Scientist: What is the target, and where does the binder sit?

Colleague: It is an AsnC family transcriptional regulator from Cytophagales. The site spans a helical stretch, neighbouring strands and nearby loops. All structures and outcomes here are computed predictions, not measurements.

Scientist: Here is the target sequence: MDKTDKALLRALQENAKLTNKELAAQLGLTITPVHERIKKLEREGYISHYSAVVNPQKVGLALHVFCSVSLKDHQKEFIEQFERDVMALEEVLECYHIGGQFDYLLKVMVKDMETYRMFVSQKLSELDNIGNVQSSFVMSEIKRSAGLPF

And the starting design, a 94-residue minibinder: GESERERKRRIIREAEELERELEDIERRYYRGDDRERLLREIRRARRRLRRIGGSEAGYNYLMQLLDENNDFAVRMIFVLMFEDMFNLKQAARQ

Structure prediction before any mutation:
């Protein structure tokens, strides 16, 4: 991947709706090389997919919580069961197996605190093998970069 | 003194009692009952939770916001206190 490919990736990370003409003008290229390079980047998997970033408040998901979880038993069978159970939780948008004092970090988005309280008490804490749960509420978003810093 | 097994059973019992108390406080809070009284009850419940081993981390800022009549802070405190009681019971059952 050369300097031109990297510049294309950076531009698309900021605005994926830029046309080949706009990208060519921005990078000092003609249009045809831009089109072919983007197709290659997609084919080779440098661009995994395109998606819109939805404003959560506009769709009623006003509460953003990071939930840290520790399991009681770390045998493979119980780890796999927890991971399957988490996959079924609609409120959980992301789940990471992590190292440290906690085993998992969950990204949860719900409409309000009452919904979150019920989620923790009736869904998450009711799973077998839960040892420790700690919620960290997002009070405000300070920084969100447009893309990867390569 | 109290044996380790007796201590663990006491912690579970006290956490369960405090859970029931906090559930009642929470219901009355959402119903719109006397806010000043309920805030005093929340502070008392937090002190009891600390005595049985509950976390102090993260509460100081939220407790400060209670004095500023911050509804969101109250709701966060409910969640965090229920989590502490759950965590204490799980630790005692190991």
């Amino acid at each position: 991947m050369d300097k031109t490919d990297k510049a294309l990736l950076r531009a698309l990370q900021e605005n994926a709706k830029l046309t080949n003409k706009e990208l060519a003008a921005q990078l000092g290229l003609t249009i045809t090389p831009v089109h072919e390079r983007i197709k290659k980047l997609e084919r080779e998997g440098y661009i995994s997919h395109y998606s819109a970033v939805v404003n959560p408040q506009k769709v009623g998901l006003a509460l953003h919580v990071f939930c840290s979880v520790s399991l009681k038993d770390h045998q493979k069978e119980f780890i796999e069961q927890f991971e399957r159970d988490v996959m079924a939780l609609e409120e959980v948008l992301e789940c990471y197996h992590i190292g440290g004092q906690f085993d998992y970090l969950l990204k949860v988005m719900v409409k309000d605190m009452e919904t979150y309280r019920m989620f923790v008490s009736q869904k998450l804490s009711e799973l077998d093998n839960i040892g420790n749960v700690q919620s960290s509420f997002v009070m405000s978003e300070i920084k969100r970069s447009a893309g990867l810093p390569f | 003194g109290e044996s380790e097994r007796e201590r663990k059973r006491r912690i579970i019992r006290e956490a369960e009692e405090l859970e029931r108390e906090l559930e009642d406080i929470e219901r009355r809070y959402y119903r719109g009952d006397d806010r000043e009284r309920l805030l005093r009850e929340i502070r008392r419940a937090r002190r009891r939770l600390r005595r049985i081993g509950g976390s102090e981390a993260g509460y100081n800022y939220l407790m400060q916001l209670l004095d500023e009549n911050n509804d969101f802070a109250v709701r966060m405190i409910f969640v965090l206190m229920f989590e502490d009681m759950f965590n204490l019971k799980q630790a005692a059952r190991q």

The first round is D71N, in the binder's fourth helix, where D71 has no stable contact with the target. What happens?

Colleague: It is predicted to bind far worse, and the binder can no longer be placed reliably. The swap removes a negative charge, but the contacts don't explain the loss.

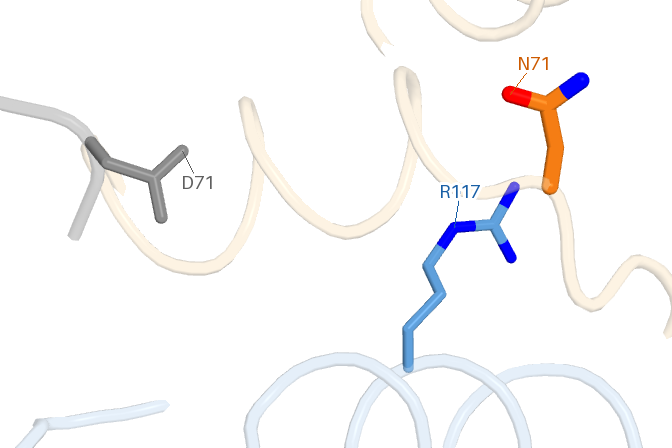
D71N overlaid on the earlier pose near target R117, with the old side chain gray, the new one orange and target residues blue. Dashes in these pictures mark polar contacts in a single prediction; the discussion ignores those that don't recur across predictions.

Scientist: What about A57E? That alanine, in the binder's third helix, makes no lasting target contact.

Colleague: The swap is predicted to weaken binding greatly, with no convincing arrangement of the complex. Glutamate adds bulk and charge, though no contact points to a cause.

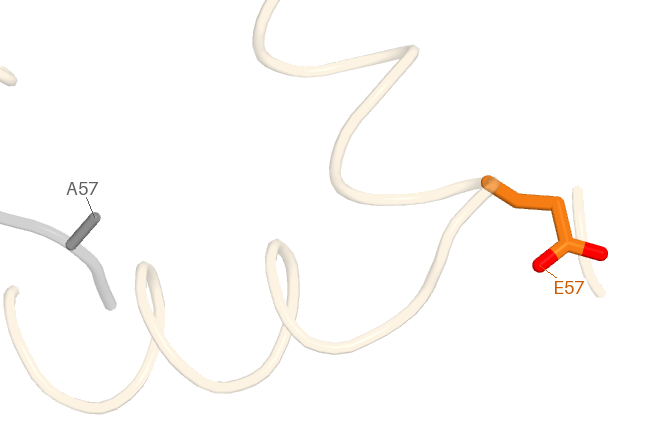
A57E overlaid on the earlier pose, with no target residue close enough to draw.

Scientist: Next is F86S, in the fourth helix. The phenylalanine rests against target S125 and I130.

Colleague: Predicted binding is weaker. Serine holds no steady contact, and binder Y30 loses target E114, V79 loses Y116, and N87 loses its hydrogen bond to N132, although binder L62 gains target M139. Serine is probably too small and polar to replace the ring's packing.

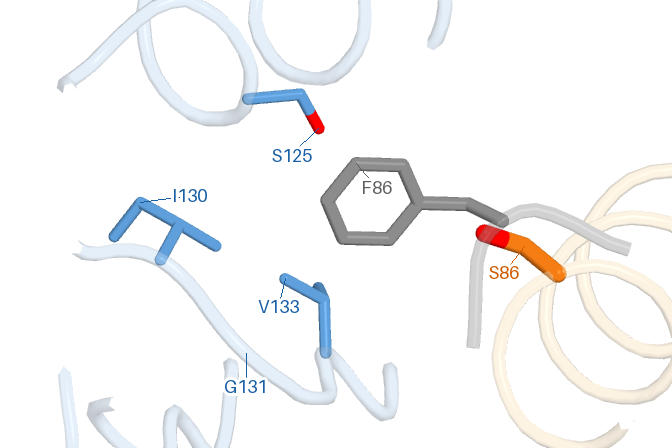
F86S with target S125, I130, G131 and V133.

Scientist: And Y30H+M76W+F86Y? Binder Y30, in the first helix, touches target E114. In the fourth, M76 lies against target M113, F137 and M139, and F86 against S125 and I130.

Colleague: The combination is predicted to bind worse, and its placement is too uncertain to read contacts from. Tryptophan might crowd a patch that suits flexible methionine, but this round cannot separate the swaps.

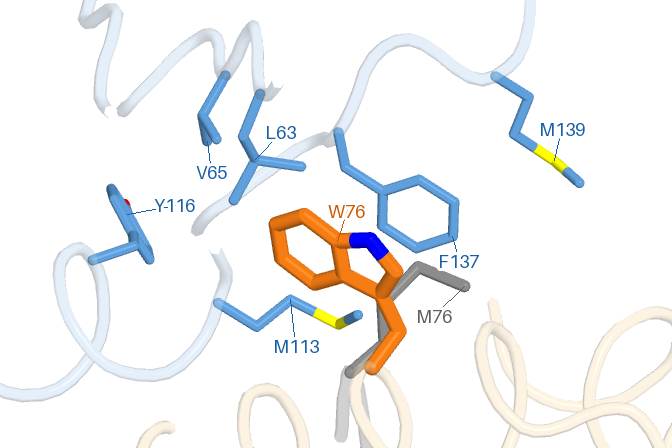
M76W with target L63, V65, M113, Y116, F137 and M139.

Scientist: How does Q64K fare? The glutamine is in the binder's third helix, without a consistent target partner.

Colleague: It is predicted to weaken binding sharply, leaving no dependable pose. Lysine adds positive charge, but the contacts offer no explanation.

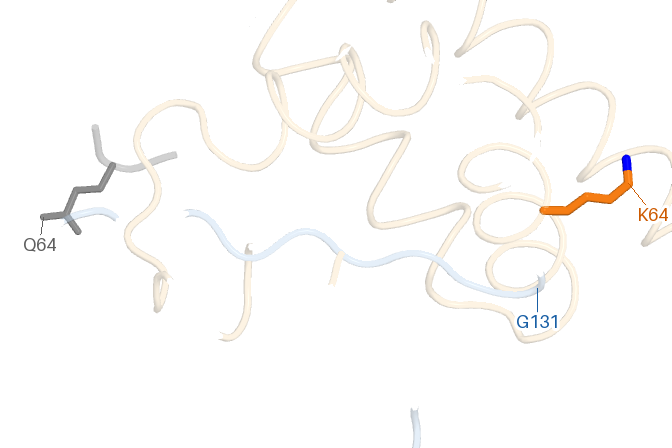
Q64K overlaid on the earlier pose near target G131.

Scientist: Now V79W+L80M+N87H, all in the fourth helix. V79 nestles among target M113, Y116, R117 and F137, and L80 touches F137. N87 lies against target N132, hydrogen bonding to it and to the V133 backbone.

Colleague: This is predicted to bind much worse, with no trustworthy placement. Tryptophan may overfill valine's space, and histidine may not reproduce asparagine's hydrogen bonds, though no swap can be blamed alone. The working design is still the starting one.

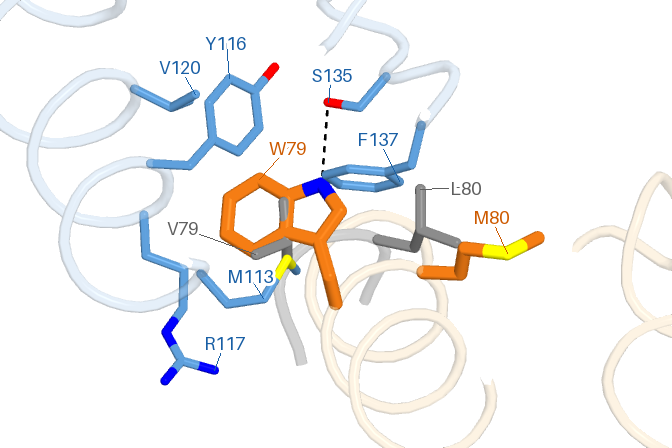
V79W+L80M with target M113, Y116, R117, V120, S135 and F137.

Scientist: What about L80E, replacing that same leucine against target F137?

Colleague: It is predicted to strengthen binding, and becomes the working design. E80 gives up the F137 contact and forms no stable replacement, so contacts don't account for the gain. Perhaps this position is exposed enough to prefer a charged side chain facing water.

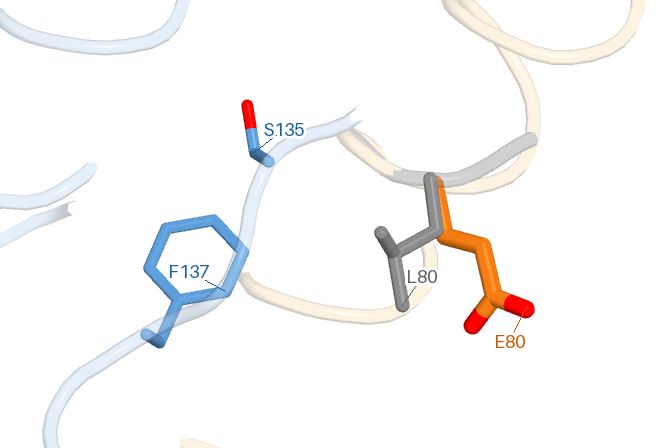
L80E with target S135 and F137.

Scientist: Then A57E comes up on this background, with binder A57 still lacking a steady target contact.

Colleague: This time it is predicted to bind better, so the working design carries A57E+L80E. E57 has no lasting partner on the target either, leaving the reversal unexplained. The backgrounds differ only at position 80, so a swap's predicted effect can depend on a single residue elsewhere.

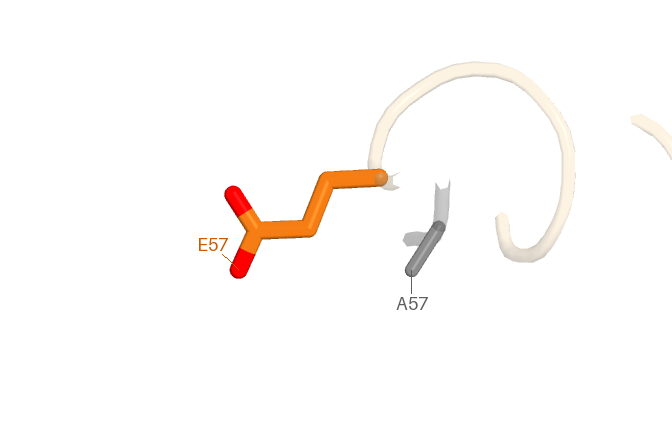
A57E, with no target residue near enough to show.

Scientist: Next is F86Y alone. Binder F86 now touches target S125, I130 and V133.

Colleague: Predicted binding is far weaker. Tyrosine keeps S125 and I130 and hydrogen bonds to the S125 backbone, but loses V133. Binder Y30 also leaves target E114, and M76 leaves M113 and M139, while E26 gains packing against R117. Accommodating the hydroxyl may shift the binder. Together with serine's result, this suggests the spot prefers a large, fully nonpolar side chain.

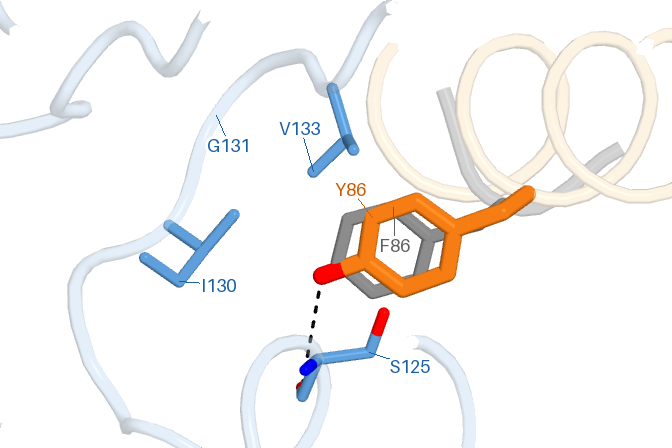
F86Y with target S125, I130, G131 and V133.

Scientist: And G1S, in the loop at the binder's very start, where glycine has no regular target contact?

Colleague: It is predicted to bind worse. Serine makes no such contact either, and the interface gives no reason for the change.

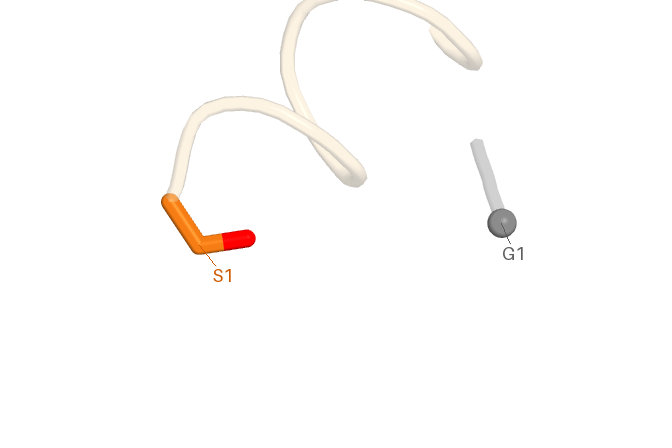
G1S with the old binder overlaid on the new pose and no target residue close enough to draw.

Scientist: What does V79F do? The binder's valine still sits among target M113, Y116, R117 and F137.

Colleague: It is predicted to weaken binding severely, and no reliable complex emerges. Both variants with an aromatic ring here fare badly, and this one isolates the swap, so the space probably fits only a compact side chain.

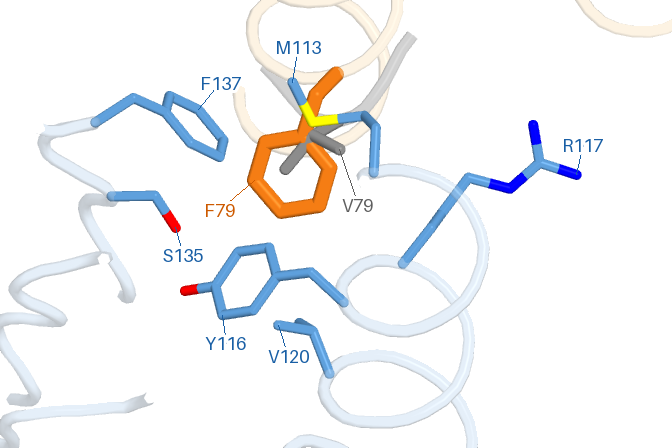
V79F with target M113, Y116, R117, V120, S135 and F137.

Scientist: Now R47E+R75Q+E80D. Binder R75, in the fourth helix, currently leans on target M113. Neither E80 nor the second helix's R47 steadily touches the target.

Colleague: Together they are predicted to strengthen binding, and all join the working design. Q75 still meets M113, while E47 and D80 have no stable partners. The binder becomes more negative, which might suit a site containing target R117, but the contacts don't show why it improves or which swap matters.

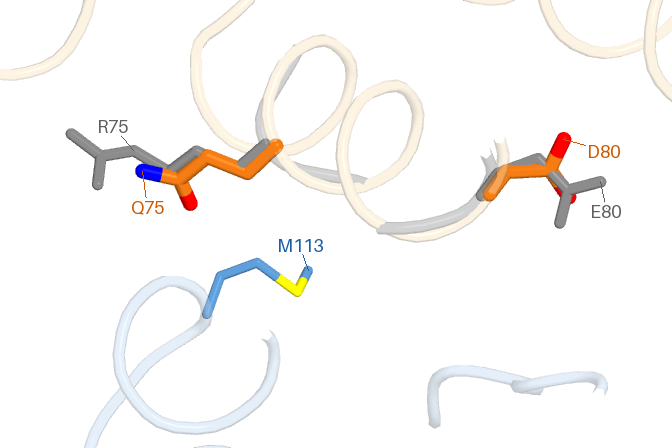
R75Q+E80D with target M113.

Scientist: How about E26W+Y30N+Q75V? In the binder's first helix, E26 forms a salt bridge with target R117 and Y30 touches E114. Q75 rests on target M113.

Colleague: That is predicted to bind far worse. W26 lies against target M113 and E114, N30 has no steady partner, and V75 keeps M113. Binder E23 takes up a salt bridge with R117, but F72 loses target M113 and V79 loses R117. Changing the first helix may disturb the fourth helix's seating, though valine's lower helix propensity could also contribute.

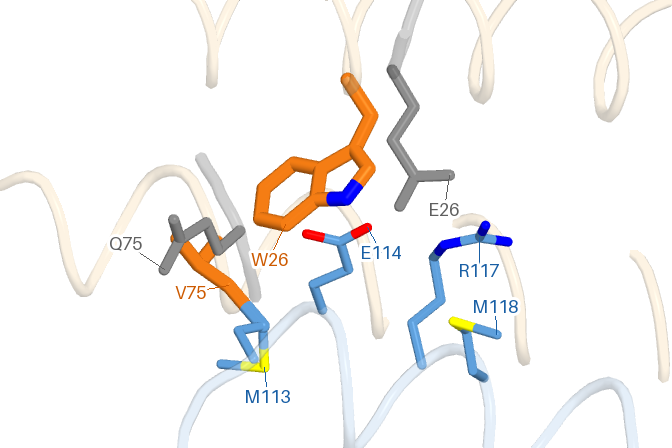
E26W+Q75V with target M113, E114, R117 and M118.

Scientist: And F72R? This fourth-helix phenylalanine covers target L63, M113 and M139.

Colleague: Predicted binding is about unchanged, and the working design stays as it is. Arginine retains only M139. Its long aliphatic stem may supply enough packing while the charged tip reaches water.

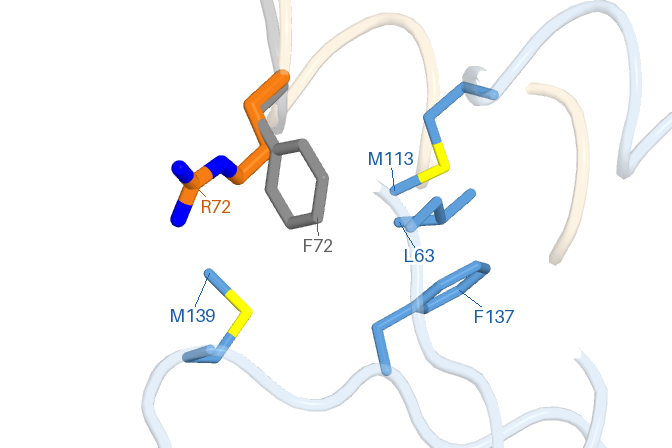
F72R with target L63, M113, F137 and M139.

Scientist: What about F82W+E83L+Q90V, along the same helix? F82 touches target R117. E83 lies along target V133, Q134 and S135, hydrogen bonding to the S135 side chain and backbone. Q90 touches target G131 and hydrogen bonds to the I130 backbone.

Colleague: The set is predicted to weaken binding. W82 reaches target R117, V120, S121 and S125, L83 meets V120 and V133, and V90 meets K72 and G131. Binder Q94 also gains target K72, while F86 loses V133. The hydrogen bonds from positions 83 and 90 are gone, and the added packing probably cannot compensate, though the swaps aren't separated.

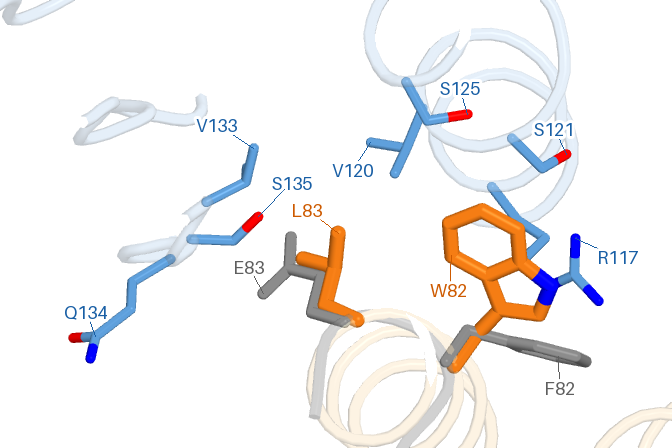
F82W+E83L with target R117, V120, S121, S125, V133, Q134 and S135.

Scientist: Which design comes out best overall?

Colleague: The one carrying R47E+A57E+R75Q+L80D relative to the start. It is predicted to bind far better than the starting design, with a confidently modelled interface.

Its sequence is: GESERERKRRIIREAEELERELEDIERRYYRGDDRERLLREIRRARERLRRIGGSEEGYNYLMQLLDENNDFAVQMIFVDMFEDMFNLKQAARQ

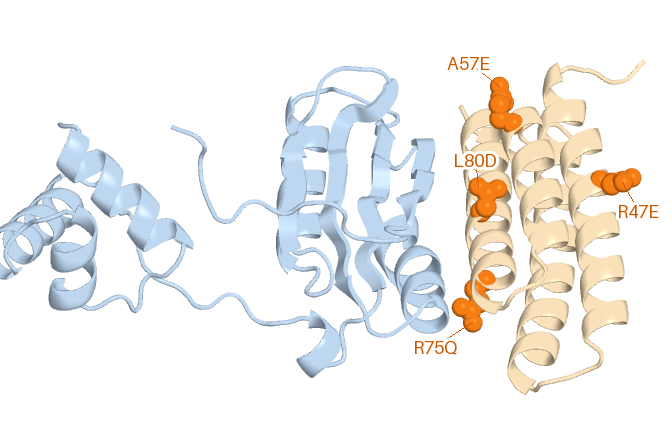
The final complex, with the target pale blue, the binder pale orange and side chains that differ from the start as orange spheres.

Scientist: So what does this target want from a binder?

Colleague: The predictions favor a helix, here the fourth, that combines snug nonpolar packing with hydrogen bonds. The clearest preferences are a compact valine at binder position 79, against target M113, Y116, R117 and F137, and phenylalanine at 86, against S125, I130 and V133.

With less direct evidence, they favor keeping flexible M76 against target F137 and M139, and polar E83, N87 and Q90 hydrogen bonding along the target from I130 to S135. Binder F82 and acidic E26 engage target R117, while Y30 covers E114. Binder position 72 tolerates arginine, and glutamine serves at 75.

They also favor an acidic residue at 80, and every gain makes the binder more negative, although A57E helps only after L80E. They disfavor aromatic bulk at 79, serine or tyrosine at 86, and probably trading the polar contacts for more hydrophobic surface.